Engineer: The target is the RES domain-containing protein from Wizardvirus, possibly just one domain of it: MRMTGLMHFAPRLVRFDRDRRYTQPGPGTFEKPKGFWVSVTGPDDWPEYCLPEFNGMRPEARLRHAHNVTLAPGANVLRLDDVADMLEFHRTYAGPSDFDLRYHPNERDQWGIDWRVVAAEYAGIVIAPYQWSMRLSASWYYTWDCASGCVWDLDAIAAVEPCWLPALPAGVPA

The starting design is a 77-residue minibinder: MTKREKDNIKAFEYLDRTMKLVEKLDDDPEGVNLDEIANEIKELIDEVEKTGIALILLSILRGFLKVVEEKIEEKSQ

Here is the predicted structure of the unmutated complex.
Amino acid sequence: MRMTGLMHFAPRLVRFDRDRRYTQPGPGTFEKPKGFWVSVTGPDDWPEYCLPEFNGMRPEARLRHAHNVTLAPGANVLRLDDVADMLEFHRTYAGPSDFDLRYHPNERDQWGIDWRVVAAEYAGIVIAPYQWSMRLSASWYYTWDCASGCVWDLDAIAAVEPCWLPALPAGVPA
Amino acid sequence: MTKREKDNIKAFEYLDRTMKLVEKLDDDPEGVNLDEIANEIKELIDEVEKTGIALILLSILRGFLKVVEEKIEEKSQ
């Protein structure tokens, strides 16, 4: 599958630092990987996530600086496209926290992801479309708010280029 | 703040309260009031059930409660 439509949104213009290194966490409740986060343009993307709570207010702080993100050719970024992909990902990479070992030791389905193990095999991960049903099944996905991903080996990113966001969603006054 | 952002904040507050109870148990395992810990876990379960926020935590909290209740049983010997 092609990795197109990746965007980064920030309240400030991003100066992309390819030399930045990220240390991944082990498994933990609600724990997500550290890295350069990208929205996947389409249903349930970051702009759509921001819409319902504006109530006529401007979304500019969250969407102020948009960037097109282009992956390097052959970038080793894992793509999860559906529930089956996510279940296999969880089966492969789930690990117990200290809490899980003491209080939750036989419920692997409830464990988090050992992002250190994932990062040893991939430069990043992208999950799109957004898998609504998985929010209540995978603790690590509960706080994954939109169709998005994280790239932690920045050699996988060929370019991060500012772009003009041609229109904000309706209901946001100019 | 979006509803989901508010829910995420509340979810992390629930997790923080849970981990603080784990700390209480770890810090003084022989002296801590296990019945108080169990009651606070039950209160958290009730709150999560009422708000519907972070329902994934119910399995975690019930596992924690089970272990604490087993410790209470052991000390009653």

What does the site look like?

Analyst: It is rich in aromatic side chains, with charged patches alongside. The binder's first helix runs from the target's Tyr49 and Asp145, past Phe30, to Phe99 and Arg102. Its third helix and the preceding loop cover the target's Tyr142, Phe30, Phe99 and Tyr103. None of these binders has been made or assayed, so structures and outcomes alike are predictions.

Engineer: What does swapping the binder's Met19 to Lys do?

Analyst: The modelled interaction gets stronger, and Lys19 is carried forward. Both side chains rest against the target's Phe99 from the first helix, lysine presumably through its hydrocarbon stem. The binder's Thr18 leaves that ring, and contacts between its N-terminal end and the target's Glu53 rearrange. None of this clearly explains the gain.

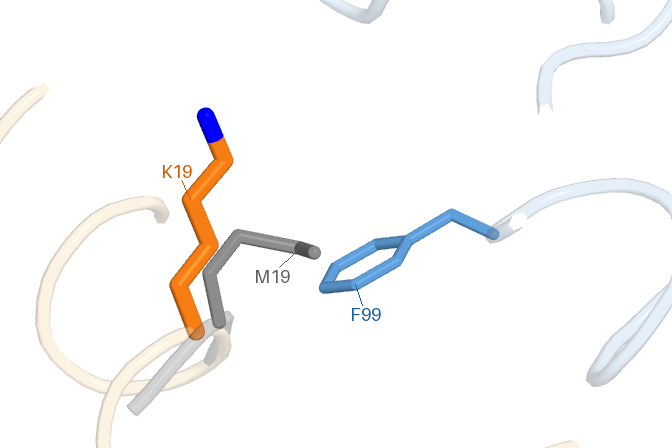
Met19 to Lys, with the old side chain in gray, the new one in orange and the target's Phe99 in blue. Dashes in these pictures mark polar contacts in a single prediction; the description keeps to bonds found in a majority of the models.

Engineer: With Lys19 in place, how about Leu57 to Trp in the third helix?

Analyst: That variant is a poorer predicted binder. Leucine sits against the target's Phe30, whereas the tryptophan variant cannot be placed reliably, so its contacts are unknown. The indole may fit badly where leucine's smaller, branched shape works.

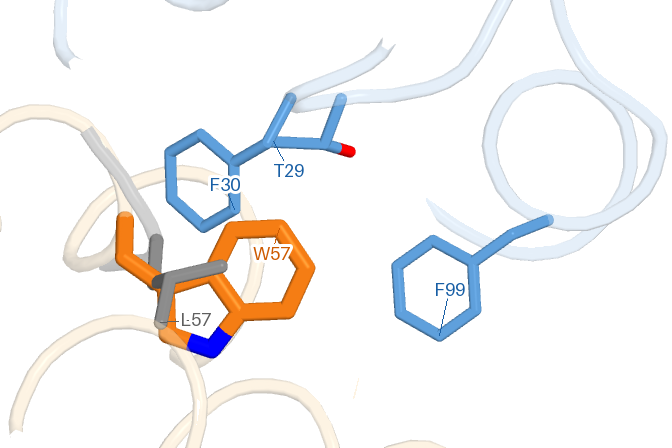
Leu57 to Trp, with the target's Thr29, Phe30 and Phe99.

Engineer: And Leu57 to Pro?

Analyst: The modelled interaction gets much weaker, so Leu57 stays. Again there is no dependable bound structure. Proline lacks a backbone NH and could distort the helix here while giving up leucine's reach toward the target's Phe30. Both swaps suggest that leucine's shape matters.

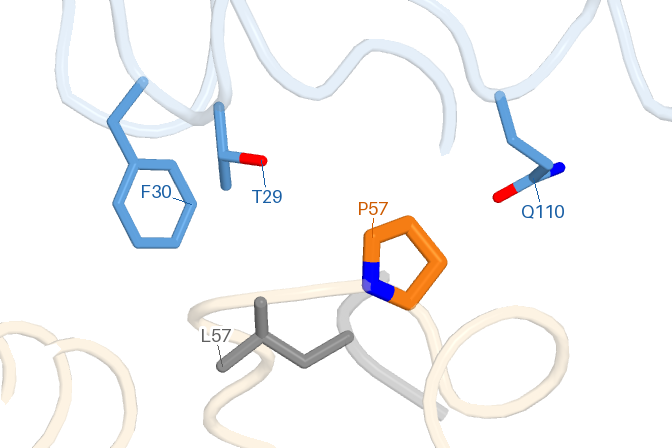
Leu57 to Pro, overlaid on the earlier design's pose, with the target's Thr29, Phe30 and Gln110.

Engineer: What happens next door, with Ile56 to Arg?

Analyst: It gives a far poorer predicted binder than the best design so far. Isoleucine, near the start of the third helix, touches the target's Phe30 and Ser139. Where arginine would settle is uncertain, but a long, charged side chain probably suits this partly nonpolar spot badly.

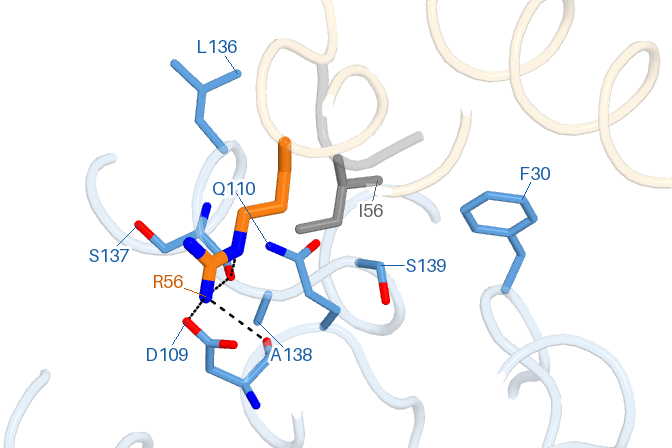
Ile56 to Arg, with target residues including Phe30, Leu136 and Ser139.

Engineer: How does Arg4 to Ala fare in the first helix?

Analyst: Predicted binding weakens, and Arg4 is kept. Arginine lies against the target's Tyr49, Trp132 and Asp145, and hydrogen bonds to Tyr130 and the Asp145 backbone. The variant's placement is unresolved, but a methyl group could hardly replace those contacts. Their loss likely outweighs any relief from repulsion by the target's nearby Arg135.

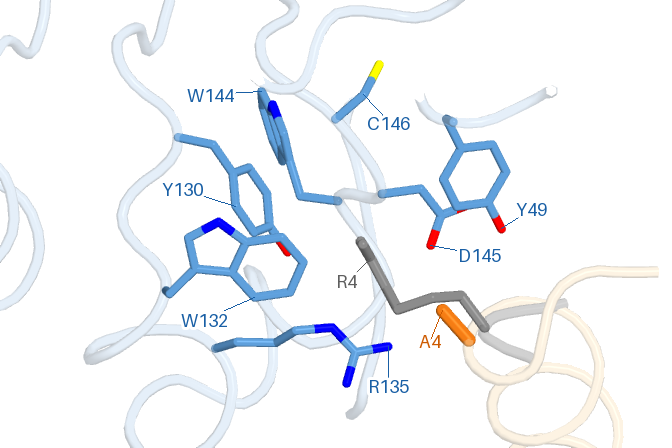
Arg4 to Ala, with target residues including Tyr49, Tyr130, Trp132, Arg135 and Asp145.

Engineer: What about Ser59 to His?

Analyst: This is a poorer predicted binder too. From the third helix, serine hydrogen bonds to the target's His104 and touches Gln110. No trustworthy arrangement emerges with histidine, whose ring may be too large for a polar niche that accepts a hydroxyl.

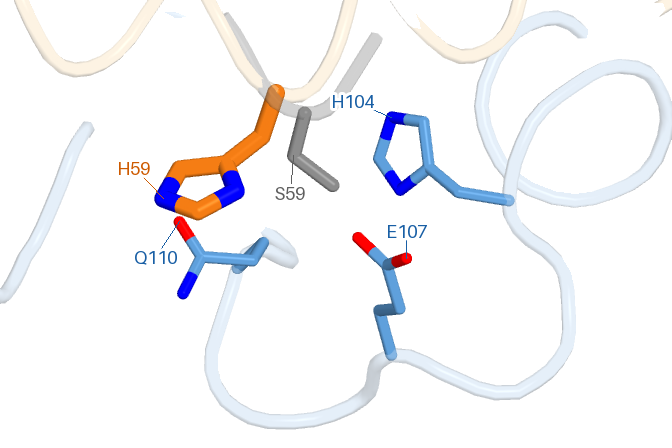
Ser59 to His, with the target's His104, Glu107 and Gln110.

Engineer: And Ile53 to Trp, in the loop before that helix?

Analyst: The modelled interaction gets weaker, so the swap is dropped. Isoleucine only grazes the target's Tyr142, and the variant has no reliable bound geometry, so the contacts leave the decline unexplained.

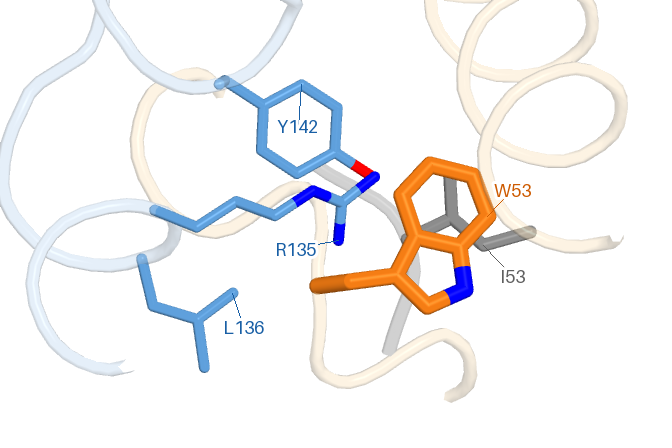
Ile53 to Trp, overlaid on the earlier design's pose, with the target's Arg135, Leu136 and Tyr142.

Engineer: What comes of Val67 to Glu, farther along the third helix?

Analyst: The modelled interaction gets much stronger, and Glu67 joins Lys19 in the best design so far. Valine simply leans on the target's Tyr103. Glutamate keeps that contact, hydrogen bonds to the same tyrosine and forms a salt bridge with the target's Arg102. Its length and negative charge seem to complement both neighbors, which probably drives the gain.

Elsewhere, the binder's Ser59 gains packing against the target's His104 and a hydrogen bond to Glu107. The binder's Met1 and Thr2 lose backbone hydrogen bonds to the target's Glu53, and binder Ala54 loses its packing against target Tyr142.

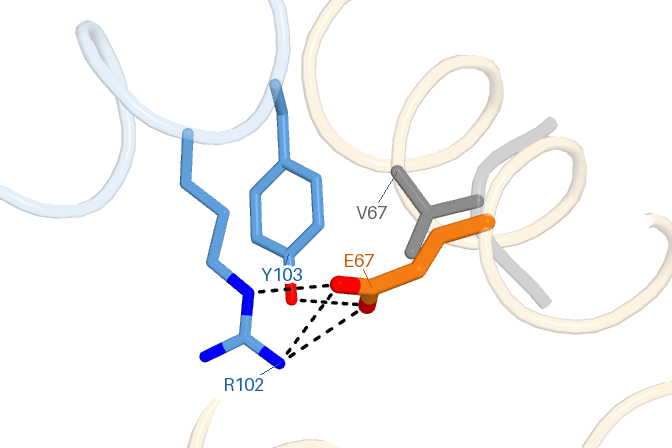
Val67 to Glu, with the target's Arg102 and Tyr103.

Engineer: On that background, what does Ile60 to Tyr do?

Analyst: It makes a poorer predicted binder. Isoleucine, on the third helix, nestles among the target's Phe99, Tyr103 and His104. Tyrosine retains those partners and adds packing and a hydrogen bond with Asp100. However, the binder's Val22 and Glu67 stop packing against the target's Tyr103, and Ser59 loses its bond to the target's Glu107. The larger ring may win its own contacts at its neighbors' expense.

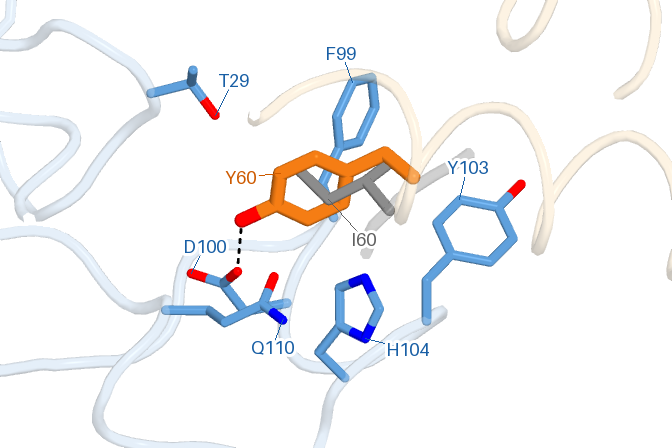
Ile60 to Tyr, with target residues including Phe99, Asp100, Tyr103 and His104.

Engineer: How about Asp26 to Glu in the first helix?

Analyst: Predicted binding gets far weaker, so Asp26 remains. Either acid forms a salt bridge with the target's Arg102, and the only contact lost is a distant one, between the binder's Thr2 and the target's Glu53. That hardly accounts for so large a drop. The extra methylene might worsen the bridge's geometry, but that is conjecture.

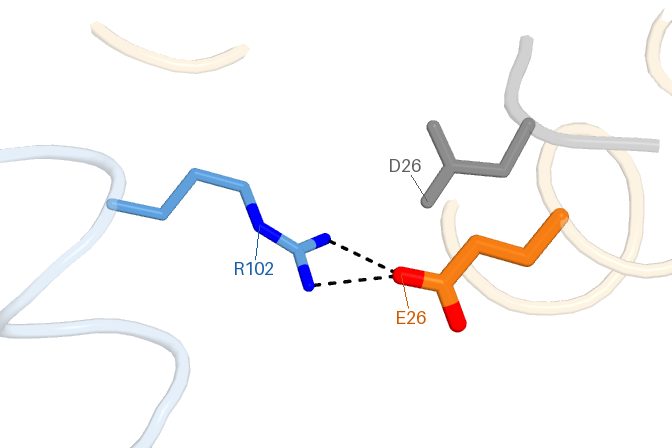
Asp26 to Glu, with the target's Arg102.

Engineer: Returning to position 56, what about Ile56 to Pro?

Analyst: That is a better predicted binder, and Pro56 is carried forward with Lys19 and Glu67. Proline preserves isoleucine's contacts with the target's Phe30 and Ser139 and also meets Tyr142. The binder's Leu55 now touches the target's Leu136, while the target's Tyr49 gains packing from binder Thr2 and a backbone hydrogen bond from binder Glu5.

Proline is often comfortable at the very start of a helix, and its ring sits well against aromatics. A preference for compact, nonpolar side chains would fit both this result and arginine's. The contrast with proline at position 57 shows how local such preferences can be.

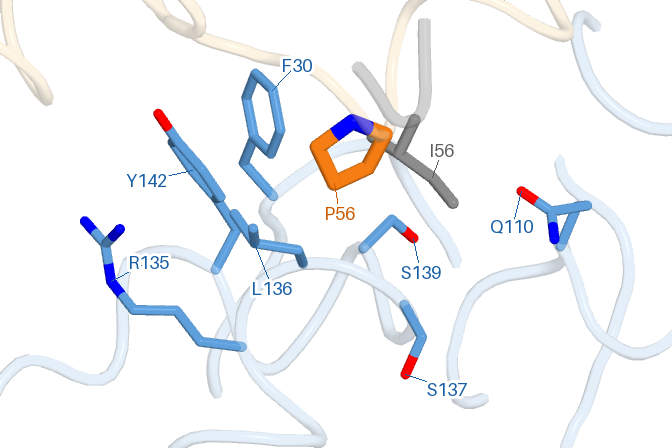
Ile56 to Pro, with target residues including Phe30, Leu136, Ser139 and Tyr142.

Engineer: What does Asp7 to Glu do from there?

Analyst: The modelled interaction is about the same, and Asp7 stays. This first-helix aspartate has no lasting contact with the target. Glutamate just brushes the target's Arg135, apparently too lightly for the opposite charges to help.

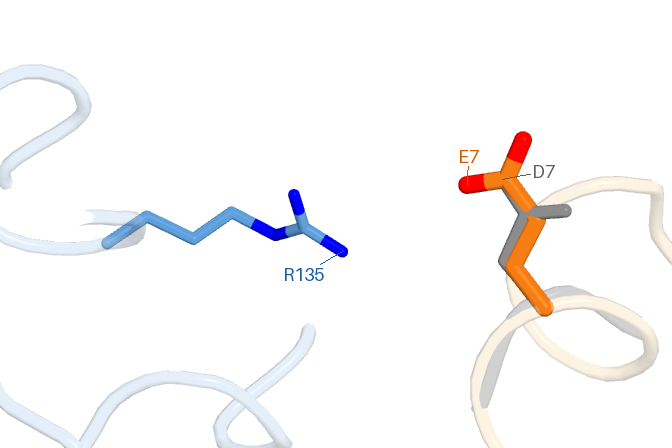
Asp7 to Glu, with the target's Arg135.

Engineer: And Arg17 to Lys, on the same helix?

Analyst: Predicted binding is essentially unchanged, so the swap is not kept. Neither side chain engages the target consistently, and both are positive, which plausibly leaves the interface indifferent.

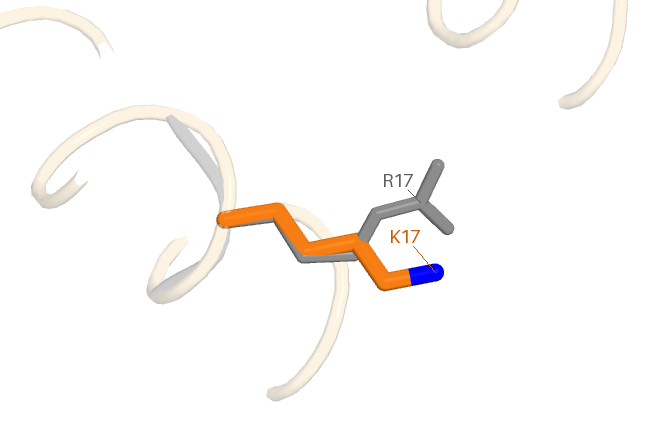
Arg17 to Lys, with no target residue near enough to be drawn.

Engineer: How does Ala54 to Leu turn out?

Analyst: It is a much poorer predicted binder than the best design so far. This loop alanine touches the target's Phe30 and makes a backbone hydrogen bond to Tyr142. Leucine contacts both rings, but that bond disappears. The binder's Thr2 also loses its hydrogen bond and packing with the target's Tyr49, and binder Asn8 comes away from target Thr143. The added bulk probably props the loop away and shifts the first helix.

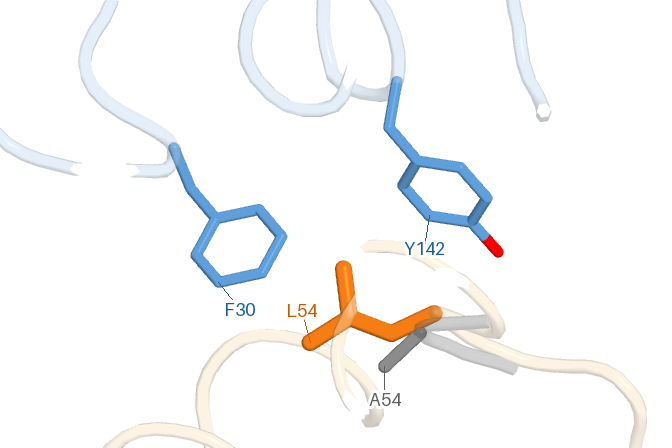
Ala54 to Leu, with the target's Phe30 and Tyr142.

Engineer: What about Ile60 to Arg?

Analyst: The modelled interaction weakens, and Ile60 stays. Arginine keeps isoleucine's contacts with the target's Phe99 and His104 but not Tyr103. It adds a salt bridge to the target's Asp100, packing against Thr29, and hydrogen bonds to Thr29, His104 and the Gln110 backbone.

Meanwhile, the target's Phe99 gains the binder's Thr18 but loses Lys19 and Val22, and binder Thr2 stops packing against target Tyr49. As with tyrosine, new polar contacts apparently fail to repay the disturbed packing and the cost of stripping water from a polar group.

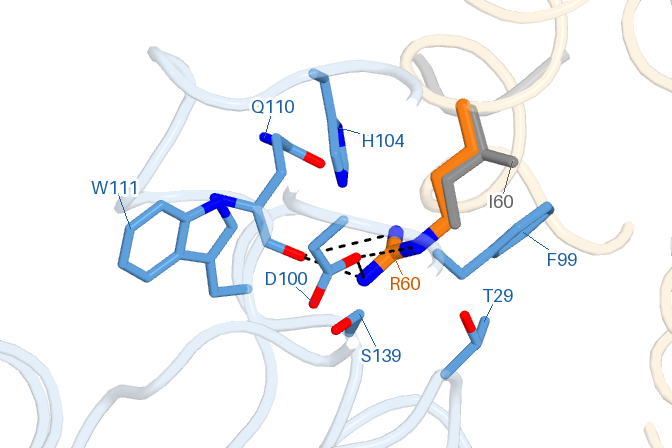
Ile60 to Arg, with target residues including Thr29, Phe99, Asp100, His104 and Gln110.

Engineer: Which design is best overall?

Analyst: The one combining Met19 to Lys, Val67 to Glu and Ile56 to Pro. It is a far better predicted binder than the start, and its interface is modelled with confidence. Its sequence is: MTKREKDNIKAFEYLDRTKKLVEKLDDDPEGVNLDEIANEIKELIDEVEKTGIALPLLSILRGFLKEVEEKIEEKSQ

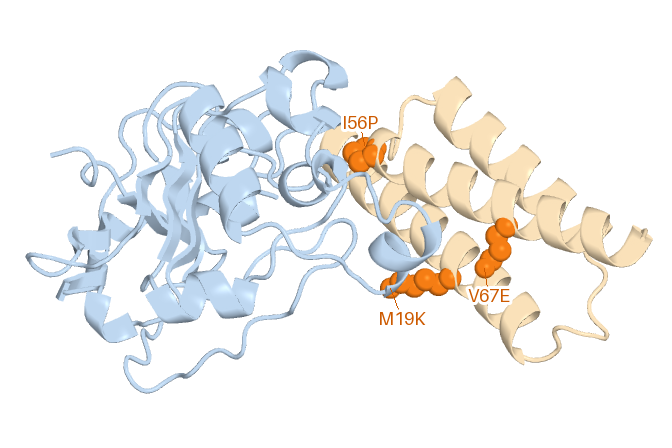
The whole final complex, with the target in pale blue, the binder in pale orange and the changed side chains, Lys19, Pro56 and Glu67, as orange spheres.

Engineer: So what does this target want from a binder?

Analyst: The predictions favor closely fitted, mostly nonpolar side chains against its aromatic rings. Around the target's Phe30 and Tyr142, that means a small Ala54 with its backbone hydrogen bond intact, a compact Pro56 and Leu57. Around the target's Phe99 and Tyr103, it means Ile60, with lysine preferred over methionine at binder position 19. The binder's Ala11, Phe12, Leu15, Val22 and Phe64 also line these patches, though no variant probes them.

At the edges, they favor polar side chains of suitable length: the binder's Asp26 and Glu67 facing the target's Arg102, a small Ser59 beside the target's His104, and a long Arg4 reaching the target's Tyr49, Trp132 and Asp145.

They disfavor extra bulk at binder positions 53, 54, 57 and 59, arginine at 56, proline at 57, trimming Arg4 and lengthening Asp26. They also disfavor large polar residues at 60, where added hydrogen bonds come with lost packing nearby.